# Designing an antibody against TfoX, mutation by mutation

The target is the DNA transformation protein TfoX from Pseudomonadota, or possibly one domain of it.

Target sequence: MVSEYIEYLKEAFAEFGEIRARKMFGGYGLYHDDVMIGLVAEDTLYLKVDSETVSCFEERGLSQFMYPKGQKMVGMSYYQAPEEALEDPSEMCHWATLAYGAALRSRQ

The site spans several strands and their neighbouring loops. It mixes hydrophobic and aromatic residues, including M24, F25, L39, Y67 and M76, with charged ones such as R22, K23 and K69.

The binder is an antibody Fv, starting from: VH: QVQLQESGPGLVKPSQTLSLTCSFSGFTEDAPFSGWGWIRQPSGKGLEWLAYIGYNGKTYYNPSLKSRLTISKDTSKNQVSLKITSVTAADTAVYFCARYIDFAFKYWGQGTLVTVSS VL: DIQMTQSTSSLSASVGDRVTITCRASQRIDYNLAWYQQKPGKAVKLLIYYASSLQSGVPSRFSGSGSGTDYTLTISSLQQEDFATYFCQQRYSDLLTFGQGTKLEIK

Computed backbone of the complex, before any changes:
């Protein structure tokens, strides 16, 4: 039961580069060069952000990934990918490049 | 330090419900993309996955055990529980709880033996 | 349902030997495979995750390799403490399965 959405995403990332989906509980981690640049939960792609890139997502009204922690909802540094990235590989290349940069900076 | 400890009844009669509890410490229950599983091992045999429950409350069950299984978690008590209804001698095994992180069951309890005896 | 097959149930070897244990999936699992070690009276221990990544605290004599449907665990120079049962496990689907296990015994 490989997600059809995961196979679709591999095509959407084709101009950015190779991605590998590693199965996690409740979703997938998306990796480029062994660096996690995104996550997939409930067939929704979220891309890694940091302080340098998060405004690009927020100004488009894109949602942060949230999960329950006790009685609270807590956000992660991943924001929903814009629709144009899902439909246009050159757009995905731009957004994935931002995610890869954010991911590399968080590893320092 | 991460620790898991299974607790169970030891002996259960056929047709009864087996209840198991896993107590844990040293990590947060609500870490994203993680979960808790139950695995059993009959004497001299291999490992059989039974169920798991995730950080988001979603549950998965081994279909070969039909609808006899219920997994639940109580974050206020740091516990994960498994119930198996209508037990038979085939349910005699050592029962393990384990913590799934990333891509594998990284932390395991020592196991608890449950014997189903007529 | 993805079946995992460890064709060798028992293997005899001596300290210092190079040992290879194999595991085959009934379909492609794209590196979503782990290896575990079990000794009597001890907790099950994770050795390898994502086919080839060594878990923290596991000796470097353990390694994993493979792709597609065929995966291997290798112990480069067997030590006394490595006599145990070894299980592979896939998590490519939401329904987890283990191999039957390979018991490694002293010759």
């Amino acid at each position: 039961m490989v997600s059809e959405y995961i196979e679709y995403l591999k095509e959407a990332f084709a101009e950015f580069g190779e991605i590998r989906a590693r199965k996690m509980f409740g979703g997938y981690g998306l990796y480029h060069d062994d660096v996690m640049i995104g996550l997939v939960a409930e067939d929704t792609l979220y891309l890694k952000v940091d302080s340098e890139t998060v405004s690009c997502f927020e100004e488009r009204g894109l949602s942060q990934f949230m999960y329950p922690k006790g009685q609270k909802m807590v956000g992660m540094s991943y924001y929903q990918a814009p629709e144009e990235a899902l439909e246009d590989p050159s757009e995905m290349c731009h957004w994935a490049t931002l995610a890869y940069g954010a991911a590399l900076r968080s590893r320092q | 330090q991460v620790q898991l400890q299974e607790s169970g009844p030891g002996l259960v009669k056929p047709s009864q419900t087996l209840s198991l509890t896993c107590s844990f410490s040293g990590f947060t229950e609500d870490a994203p993309f993680s979960g808790w599983g139950w695995i059993r091992q009959p004497s001299g045999k291999g490992l059989e996955w039974l169920a798991y429950i995730g950080y988001n409350g979603k549950t998965y069950y081994n279909p070969s055990l039909k609808s006899r299984l219920t997994i639940s978690k109580d974050t206020s008590k740091n516990q994960v529980s498994l119930k198996i209804t209508s037990v038979t001698a085939a349910d005699t095994a050592v029962y393990f709880c384990a913590r799934y992180i990333d891509f594998a069951f990284k932390y395991w309890g020592q196991g608890t033996l449950v014997t189903v005896s007529s | 349902d993805i079946q995992m097959t460890q064709s060798t149930s028992s293997l005899s070897a001596s300290v210092g030997d190079r040992v290879t244990i194999t595991c085959r999936a009934s379909q492609r699992i794209d590196y979503n495979l782990a290896w575990y070690q079990q000794k009597p009276g001890k907790a099950v221990k994770l050795l390898i995750y994502y086919a080839s990544s060594l878990q923290s605290g596991v000796p470097s004599r353990f390694s994993g390799s493979g792709s597609g449907t065929d995966y291997t665990l290798t112990i480069s120079s067997l030590q006394q403490e490595d006599f145990a049962t070894y299980f592979c496990q896939q998590r490519y689907s939401d329904l987890l399965t283990f191999g039957q296990g390979t018991k490694l015994e002293i010759k």

Antibody residues are marked HC (heavy chain) or LC (light chain) and numbered sequentially along each chain; unmarked residues belong to the target. All structures and binding effects here are computed predictions, not laboratory measurements. Each design is built on and compared with the baseline, the best design so far.

## HC D30Y

Q: What happens when an aspartate in CDR-H1 becomes tyrosine?

A: HC D30Y leaves predicted affinity about the same, so the start remains the baseline. The aspartate grazes Y67 and K69, while the tyrosine grazes Y67 and M76. Framework residue HC T75 gains a hydrogen bond to the G70 backbone, without evident benefit.

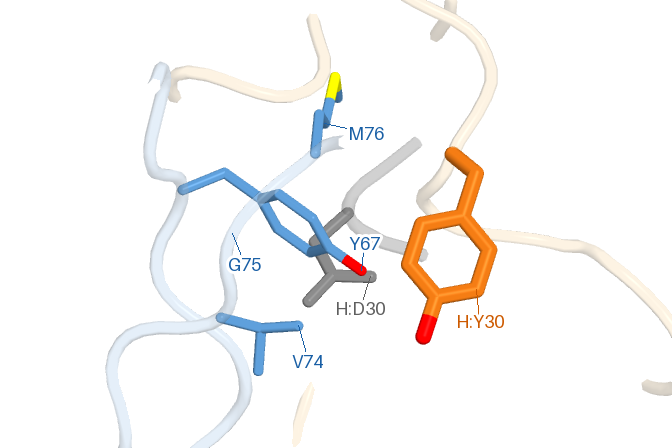
HC D30Y near Y67 and M76, with the old binder laid onto the new pose, the old side chain gray, the new one orange and target residues blue. Dashes in these pictures mark polar contacts in a single prediction; only those that persist from model to model count as bonds in the text.

## HC Y55I

Q: How does a branched aliphatic side chain compare with a ring in CDR-H2?

A: With HC Y55I, predicted binding is far stronger, and this becomes the baseline. Both side chains rest against Y67. Elsewhere, HC F33 gains contact with F25, and the LC Y92 backbone hydrogen-bonds to K23. The smaller isoleucine may let the surrounding loops settle more closely while preserving a hydrophobic partner for Y67.

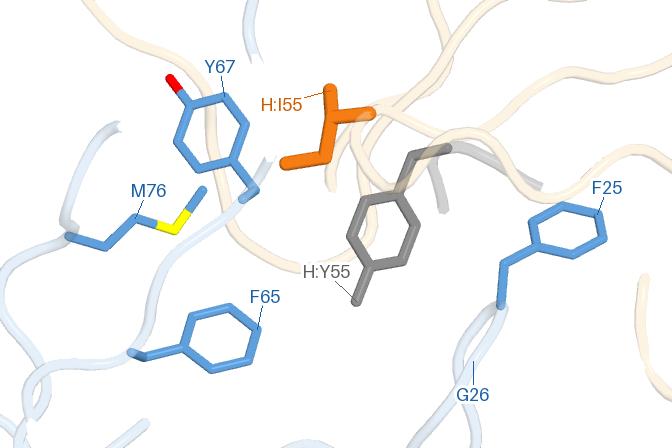
HC Y55I with F25, F65, Y67 and M76.

## LC L96A

Q: What does trimming a CDR-L3 leucine to alanine do?

A: The predicted effect of LC L96A is negative, and the baseline stands. Leucine lies against F25, whereas alanine has no lasting target contact. In this setting, the lost packing seems to outweigh a salt bridge gained between LC D94 and K23.

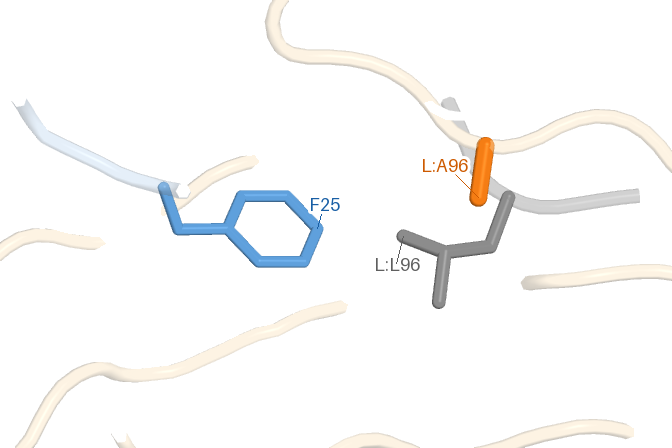
LC L96A beside F25.

## LC L95S

Q: What if the neighbouring leucine becomes serine?

A: LC L95S is neutral in the prediction and is not adopted. Neither side chain holds a contact with the target, which probably explains the tolerance.

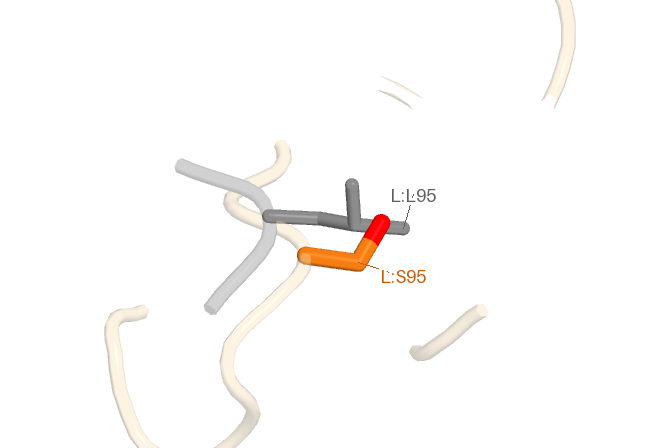
LC L95S, with no target residue close enough to draw.

## HC D30I, HC A31P and HC N56R

Q: How do two nonpolar replacements in CDR-H1 combine with an arginine in CDR-H2?

A: HC D30I, HC A31P and HC N56R come out level in the prediction, leaving the baseline unchanged. In the baseline, HC D30 now contacts and hydrogen-bonds to Y67 and forms a salt bridge with K69. Isoleucine instead leans on Y67 and M76, while proline, like alanine, only brushes M76.

The asparagine skims P68, but arginine reaches F65 and Y67 and hydrogen-bonds to the M66 backbone. HC F33 loses F25 and A41, so gains and losses may cancel.

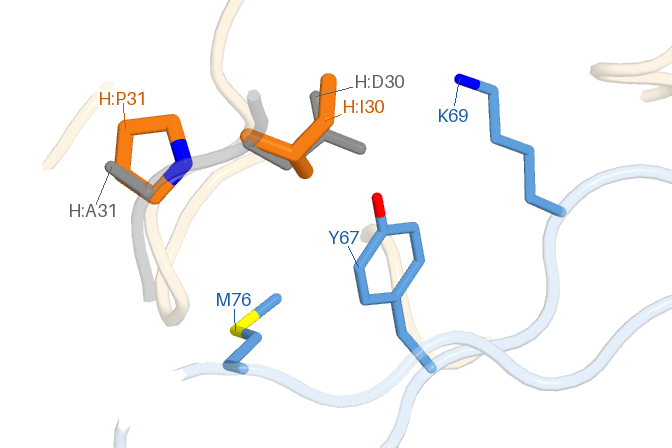
HC D30I and HC A31P with Y67, K69 and M76.

## HC P32K

Q: What follows when a CDR-H1 proline becomes lysine?

A: Predicted affinity decreases sharply with HC P32K, so proline stays. It nestles against L39, M76 and Y78, while the lysine design cannot be placed reliably on the target. A charge probably suits this hydrophobic patch poorly, and the loop may also need proline's rigidity.

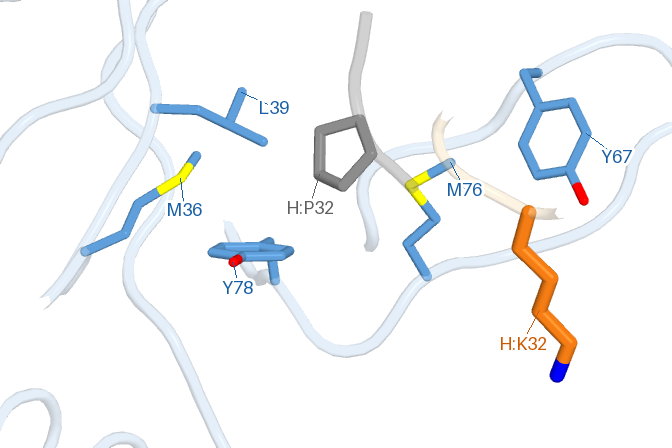
HC P32K laid onto the earlier design's pose, near M36, L39, M76 and Y78.

## HC N56Y, HC K106A and LC R91S

Q: What comes of adding a ring and removing two positive charges?

A: The design with HC N56Y, HC K106A and LC R91S is predicted to bind more weakly and is set aside. Tyrosine extends a faint P68 contact into packing with F65, Y67 and P68, while HC position 106 stays disengaged.

LC R91 hydrogen-bonds to the K23 backbone and contacts M24 and F25; serine merely grazes K23. HC P32 also loses Y78, and HC F103 loses Y31. No single mutation can be blamed.

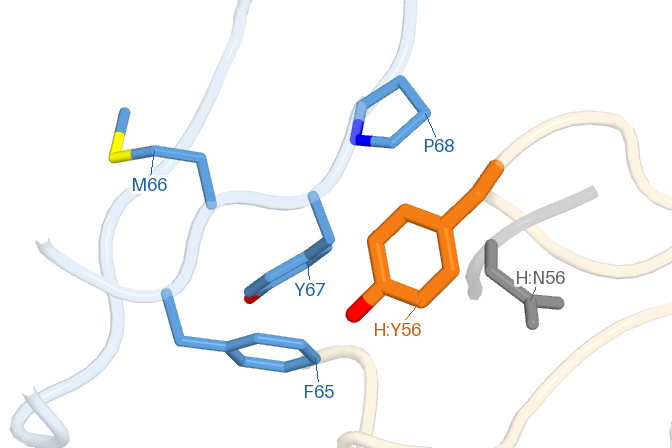
HC N56Y with F65, M66, Y67 and P68.

## LC R91D

Q: What does reversing a charge in CDR-L3 do?

A: LC R91D increases predicted affinity and joins the baseline. Aspartate gives up arginine's contacts with K23, M24 and F25, forming no stable ones itself. However, LC D94 gains a salt bridge with K23 and LC N32 hydrogen-bonds to the K23 backbone, although LC Y92 loses its bond to that lysine. A more negative loop plausibly suits the positive K23.

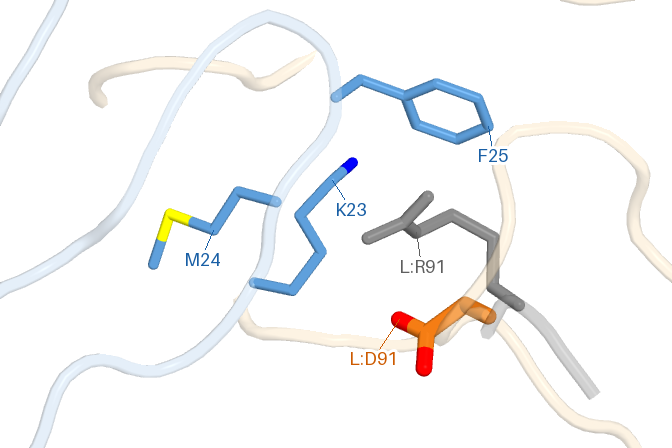
LC R91D with K23, M24 and F25.

## HC Y52D, HC I55M and HC N56D

Q: How does CDR-H2 respond to two aspartates and a methionine?

A: HC Y52D, HC I55M and HC N56D come out far behind in the prediction and are dropped. In the baseline, HC Y52 meets F25, HC I55 meets Y67 and HC N56 skims P68. The new design has no trustworthy modelled placement. Putting charge beside aromatic target residues may be costly, but the individual effects cannot be separated.

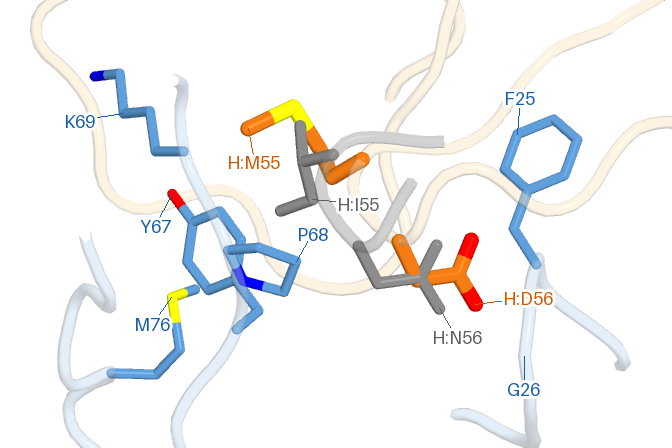
HC I55M and HC N56D with F25, Y67, P68 and K69.

## HC D30P, HC D102E and LC L96A

Q: What results from a proline, a longer acid and an alanine in three different loops?

A: Predicted binding hardly changes with HC D30P, HC D102E and LC L96A, so the baseline holds. Proline exchanges polar bonds to Y67 and K69 for packing against Y67 and M76. Neither acid at HC position 102 engages the target.

Here the alanine keeps contact with F25, which also gains packing from HC W49 and a backbone hydrogen bond from HC Y100. These may offset the smaller side chain.

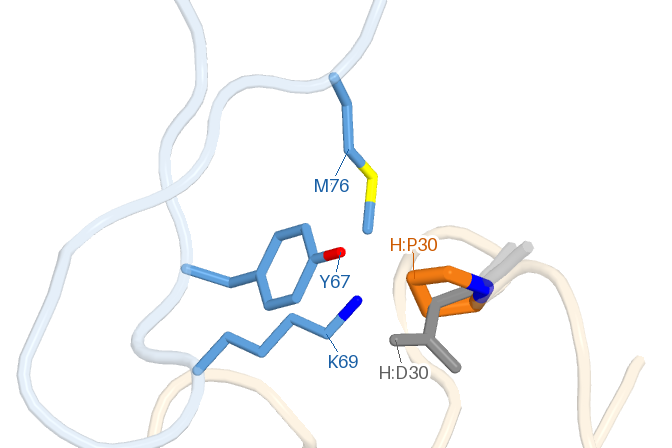
HC D30P with Y67, K69 and M76.

## LC L95S alongside LC D91

Q: Does this serine behave differently now that its loop carries LC D91?

A: LC L95S again has no clear predicted effect, and the baseline is retained. Neither leucine nor serine engages the target, and LC D94 loses contact with F25 at no apparent cost.

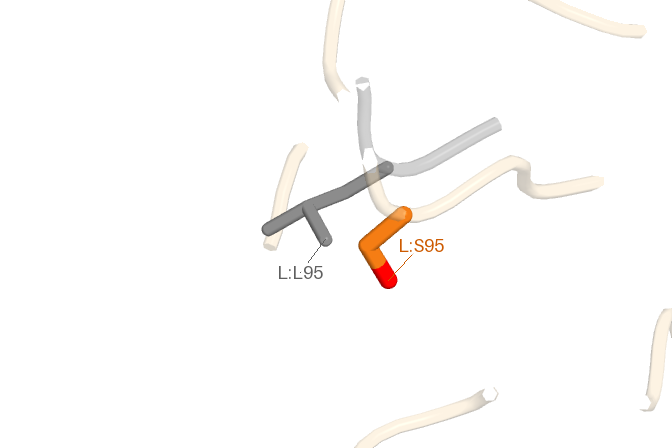
LC L95S, with no target residue near enough to appear.

## HC Y100H, LC L95S and LC L96A

Q: What if a CDR-H3 histidine accompanies both leucine replacements?

A: Together, HC Y100H, LC L95S and LC L96A come out ahead in the prediction, and all enter the baseline. Histidine keeps tyrosine's contact with F25. The serine now brushes that ring, while the alanine touches it more lightly than leucine does.

HC K58 gains a salt bridge with E42, and LC D94 a hydrogen bond to the G26 backbone, although HC F33 and LC D94 lose F25. Smaller side chains may allow a different fit around F25, but histidine is not tested alone and cannot take sole credit.

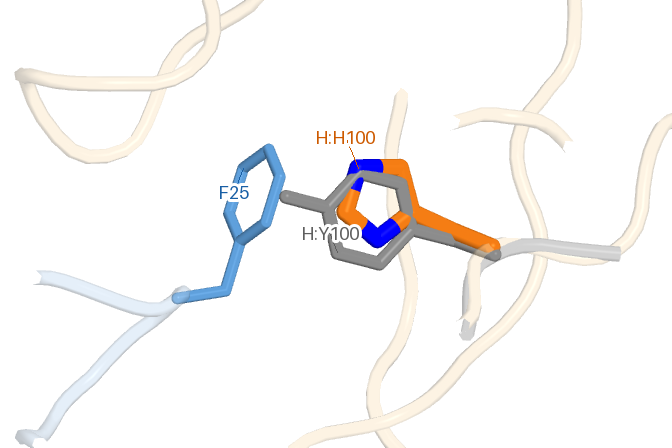
HC Y100H beside F25.

## HC F33N

Q: How does a small amide compare with phenylalanine in CDR-H1?

A: Predicted binding is much weaker with HC F33N, so phenylalanine remains. Its ring spans M24, G26, G27, L39 and A41, whereas asparagine retains only M24. A short polar side chain probably leaves this largely nonpolar surface poorly covered.

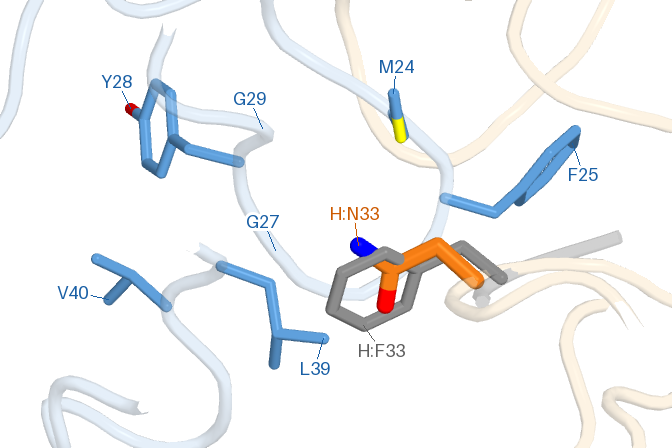
HC F33N with M24, F25, G27 and L39.

## HC D30P, HC H100V and HC F103W

Q: What happens when proline in CDR-H1 joins valine and tryptophan in CDR-H3?

A: The predicted effect of HC D30P, HC H100V and HC F103W is strongly negative, and none is kept. Proline again trades polar bonds for contact with Y67 and M76. Valine loses histidine's hold on F25, while tryptophan adds K23 to phenylalanine's contacts with R22, M24 and Y31.

Since HC position 30 tolerates change in other designs, the CDR-H3 mutations are the likelier cause, though neither is isolated.

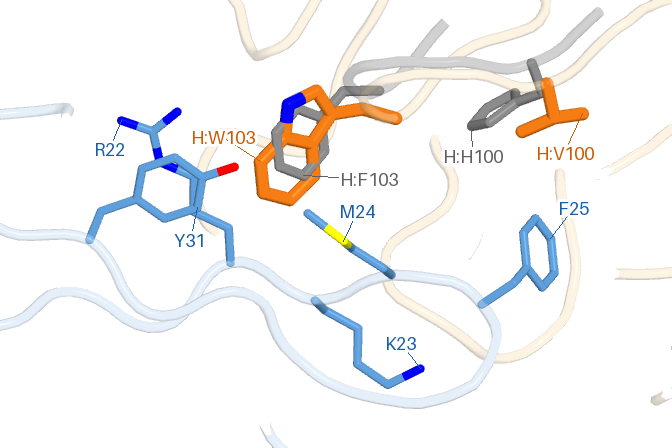
HC F103W and HC H100V with R22, K23, M24, F25 and Y31.

## HC Y52R

Q: What does arginine do in place of a CDR-H2 tyrosine?

A: HC Y52R greatly decreases predicted affinity, and tyrosine stays. Both residues contact F25, but with arginine, HC H100 loses F25, HC P32 loses M36 and LC D94 loses its K23 salt bridge. Despite some gains elsewhere, a flexible charged side chain may unsettle the arrangement around F25.

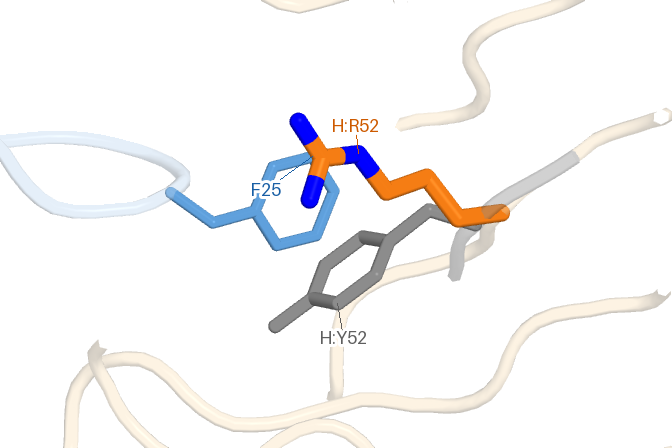
HC Y52R beside F25.

## HC D30I

Q: What is the effect of this isoleucine on its own?

A: HC D30I is predicted to bind about as tightly as the baseline and is not carried forward. Isoleucine stays against Y67 but loses aspartate's hydrogen bond to it and the K69 salt bridge. Those bonds may add little because water competes for the same groups.

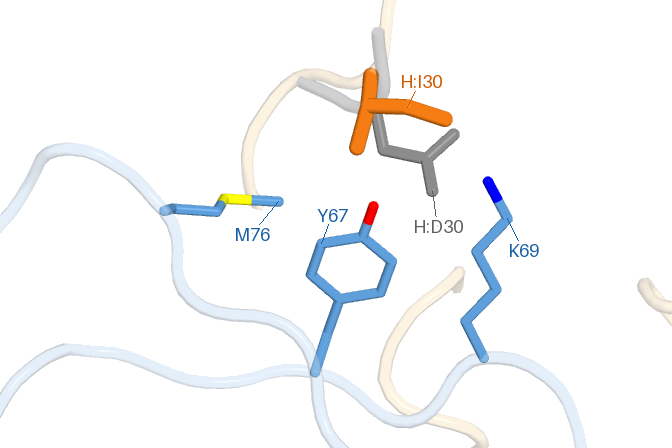
HC D30I with Y67, K69 and M76.

## HC F33W

Q: How does a larger aromatic side chain fare in CDR-H1?

A: HC F33W comes out behind in the prediction, leaving the baseline in place. Tryptophan keeps M24, G26, G27 and A41 and adds a hydrogen bond to the Y28 backbone, but loses L39. Phenylalanine's shape appears to matter more than the extra bond.

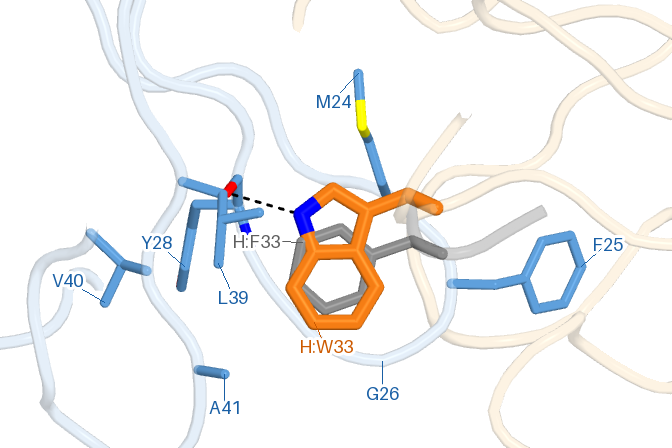
HC F33W with M24, G26, Y28, L39 and A41.

## HC P32M

Q: What if methionine replaces the CDR-H1 proline?

A: Predicted binding is weaker with HC P32M, so it is not adopted. Methionine keeps L39, M76 and Y78 but loses M36, while HC F33 loses A41 and HC F103 loses Y31. Together with the lysine result, this suggests that both proline's nonpolar character and its compact rigidity count.

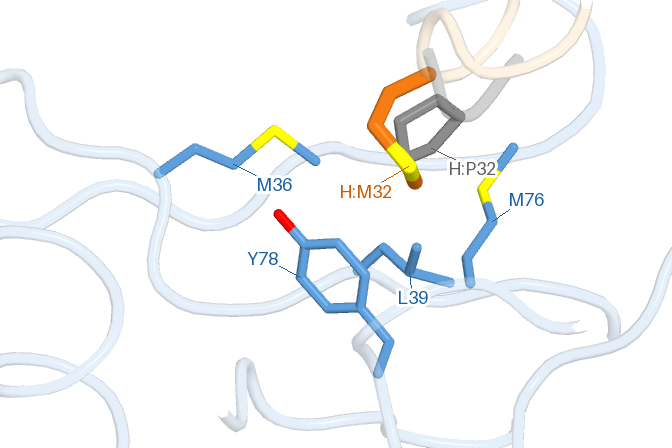
HC P32M with M36, L39, M76 and Y78.

## The resulting antibody

The best design overall carries HC Y55I, HC Y100H, LC R91D, LC L95S and LC L96A. It is predicted to bind far more tightly than the start, and its interface is modelled with confidence.

Final sequence: VH: QVQLQESGPGLVKPSQTLSLTCSFSGFTEDAPFSGWGWIRQPSGKGLEWLAYIGINGKTYYNPSLKSRLTISKDTSKNQVSLKITSVTAADTAVYFCARHIDFAFKYWGQGTLVTVSS VL: DIQMTQSTSSLSASVGDRVTITCRASQRIDYNLAWYQQKPGKAVKLLIYYASSLQSGVPSRFSGSGSGTDYTLTISSLQQEDFATYFCQQDYSDSATFGQGTKLEIK

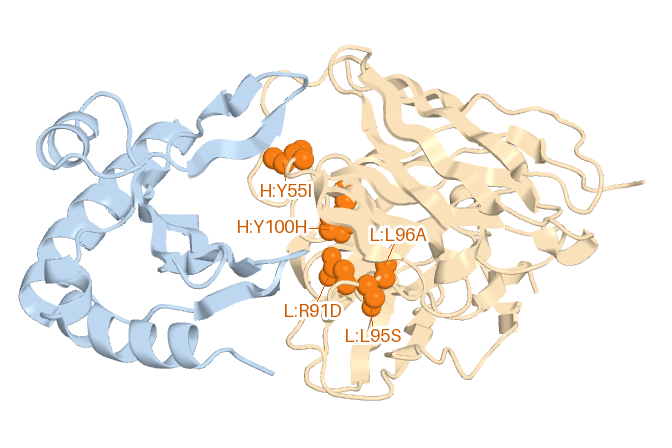
The whole final complex, with the target pale blue, the binder pale orange and side chains that differ from the start as orange spheres.

## What this target wants from a binder

The predictions favor closely fitted nonpolar side chains: HC P32 against M36, L39, M76 and Y78, HC F33 across M24, L39 and A41, and HC I55 rather than tyrosine beside Y67. The favored design surrounds F25 with the rings of HC Y52, HC Y60 and HC H100, while HC F103 covers R22, M24 and Y31.

Near K23, the predictions favor an acidic CDR-L3, with LC D91 in the loop and LC D94 forming the salt bridge. HC position 30 and LC position 95 tolerate the replacements tried, whereas alanine at LC position 96 depends on its context.

The predictions disfavor charged replacements at HC positions 32 and 52, a flexible substitute for HC P32, and either a small polar residue or a larger ring in place of HC F33.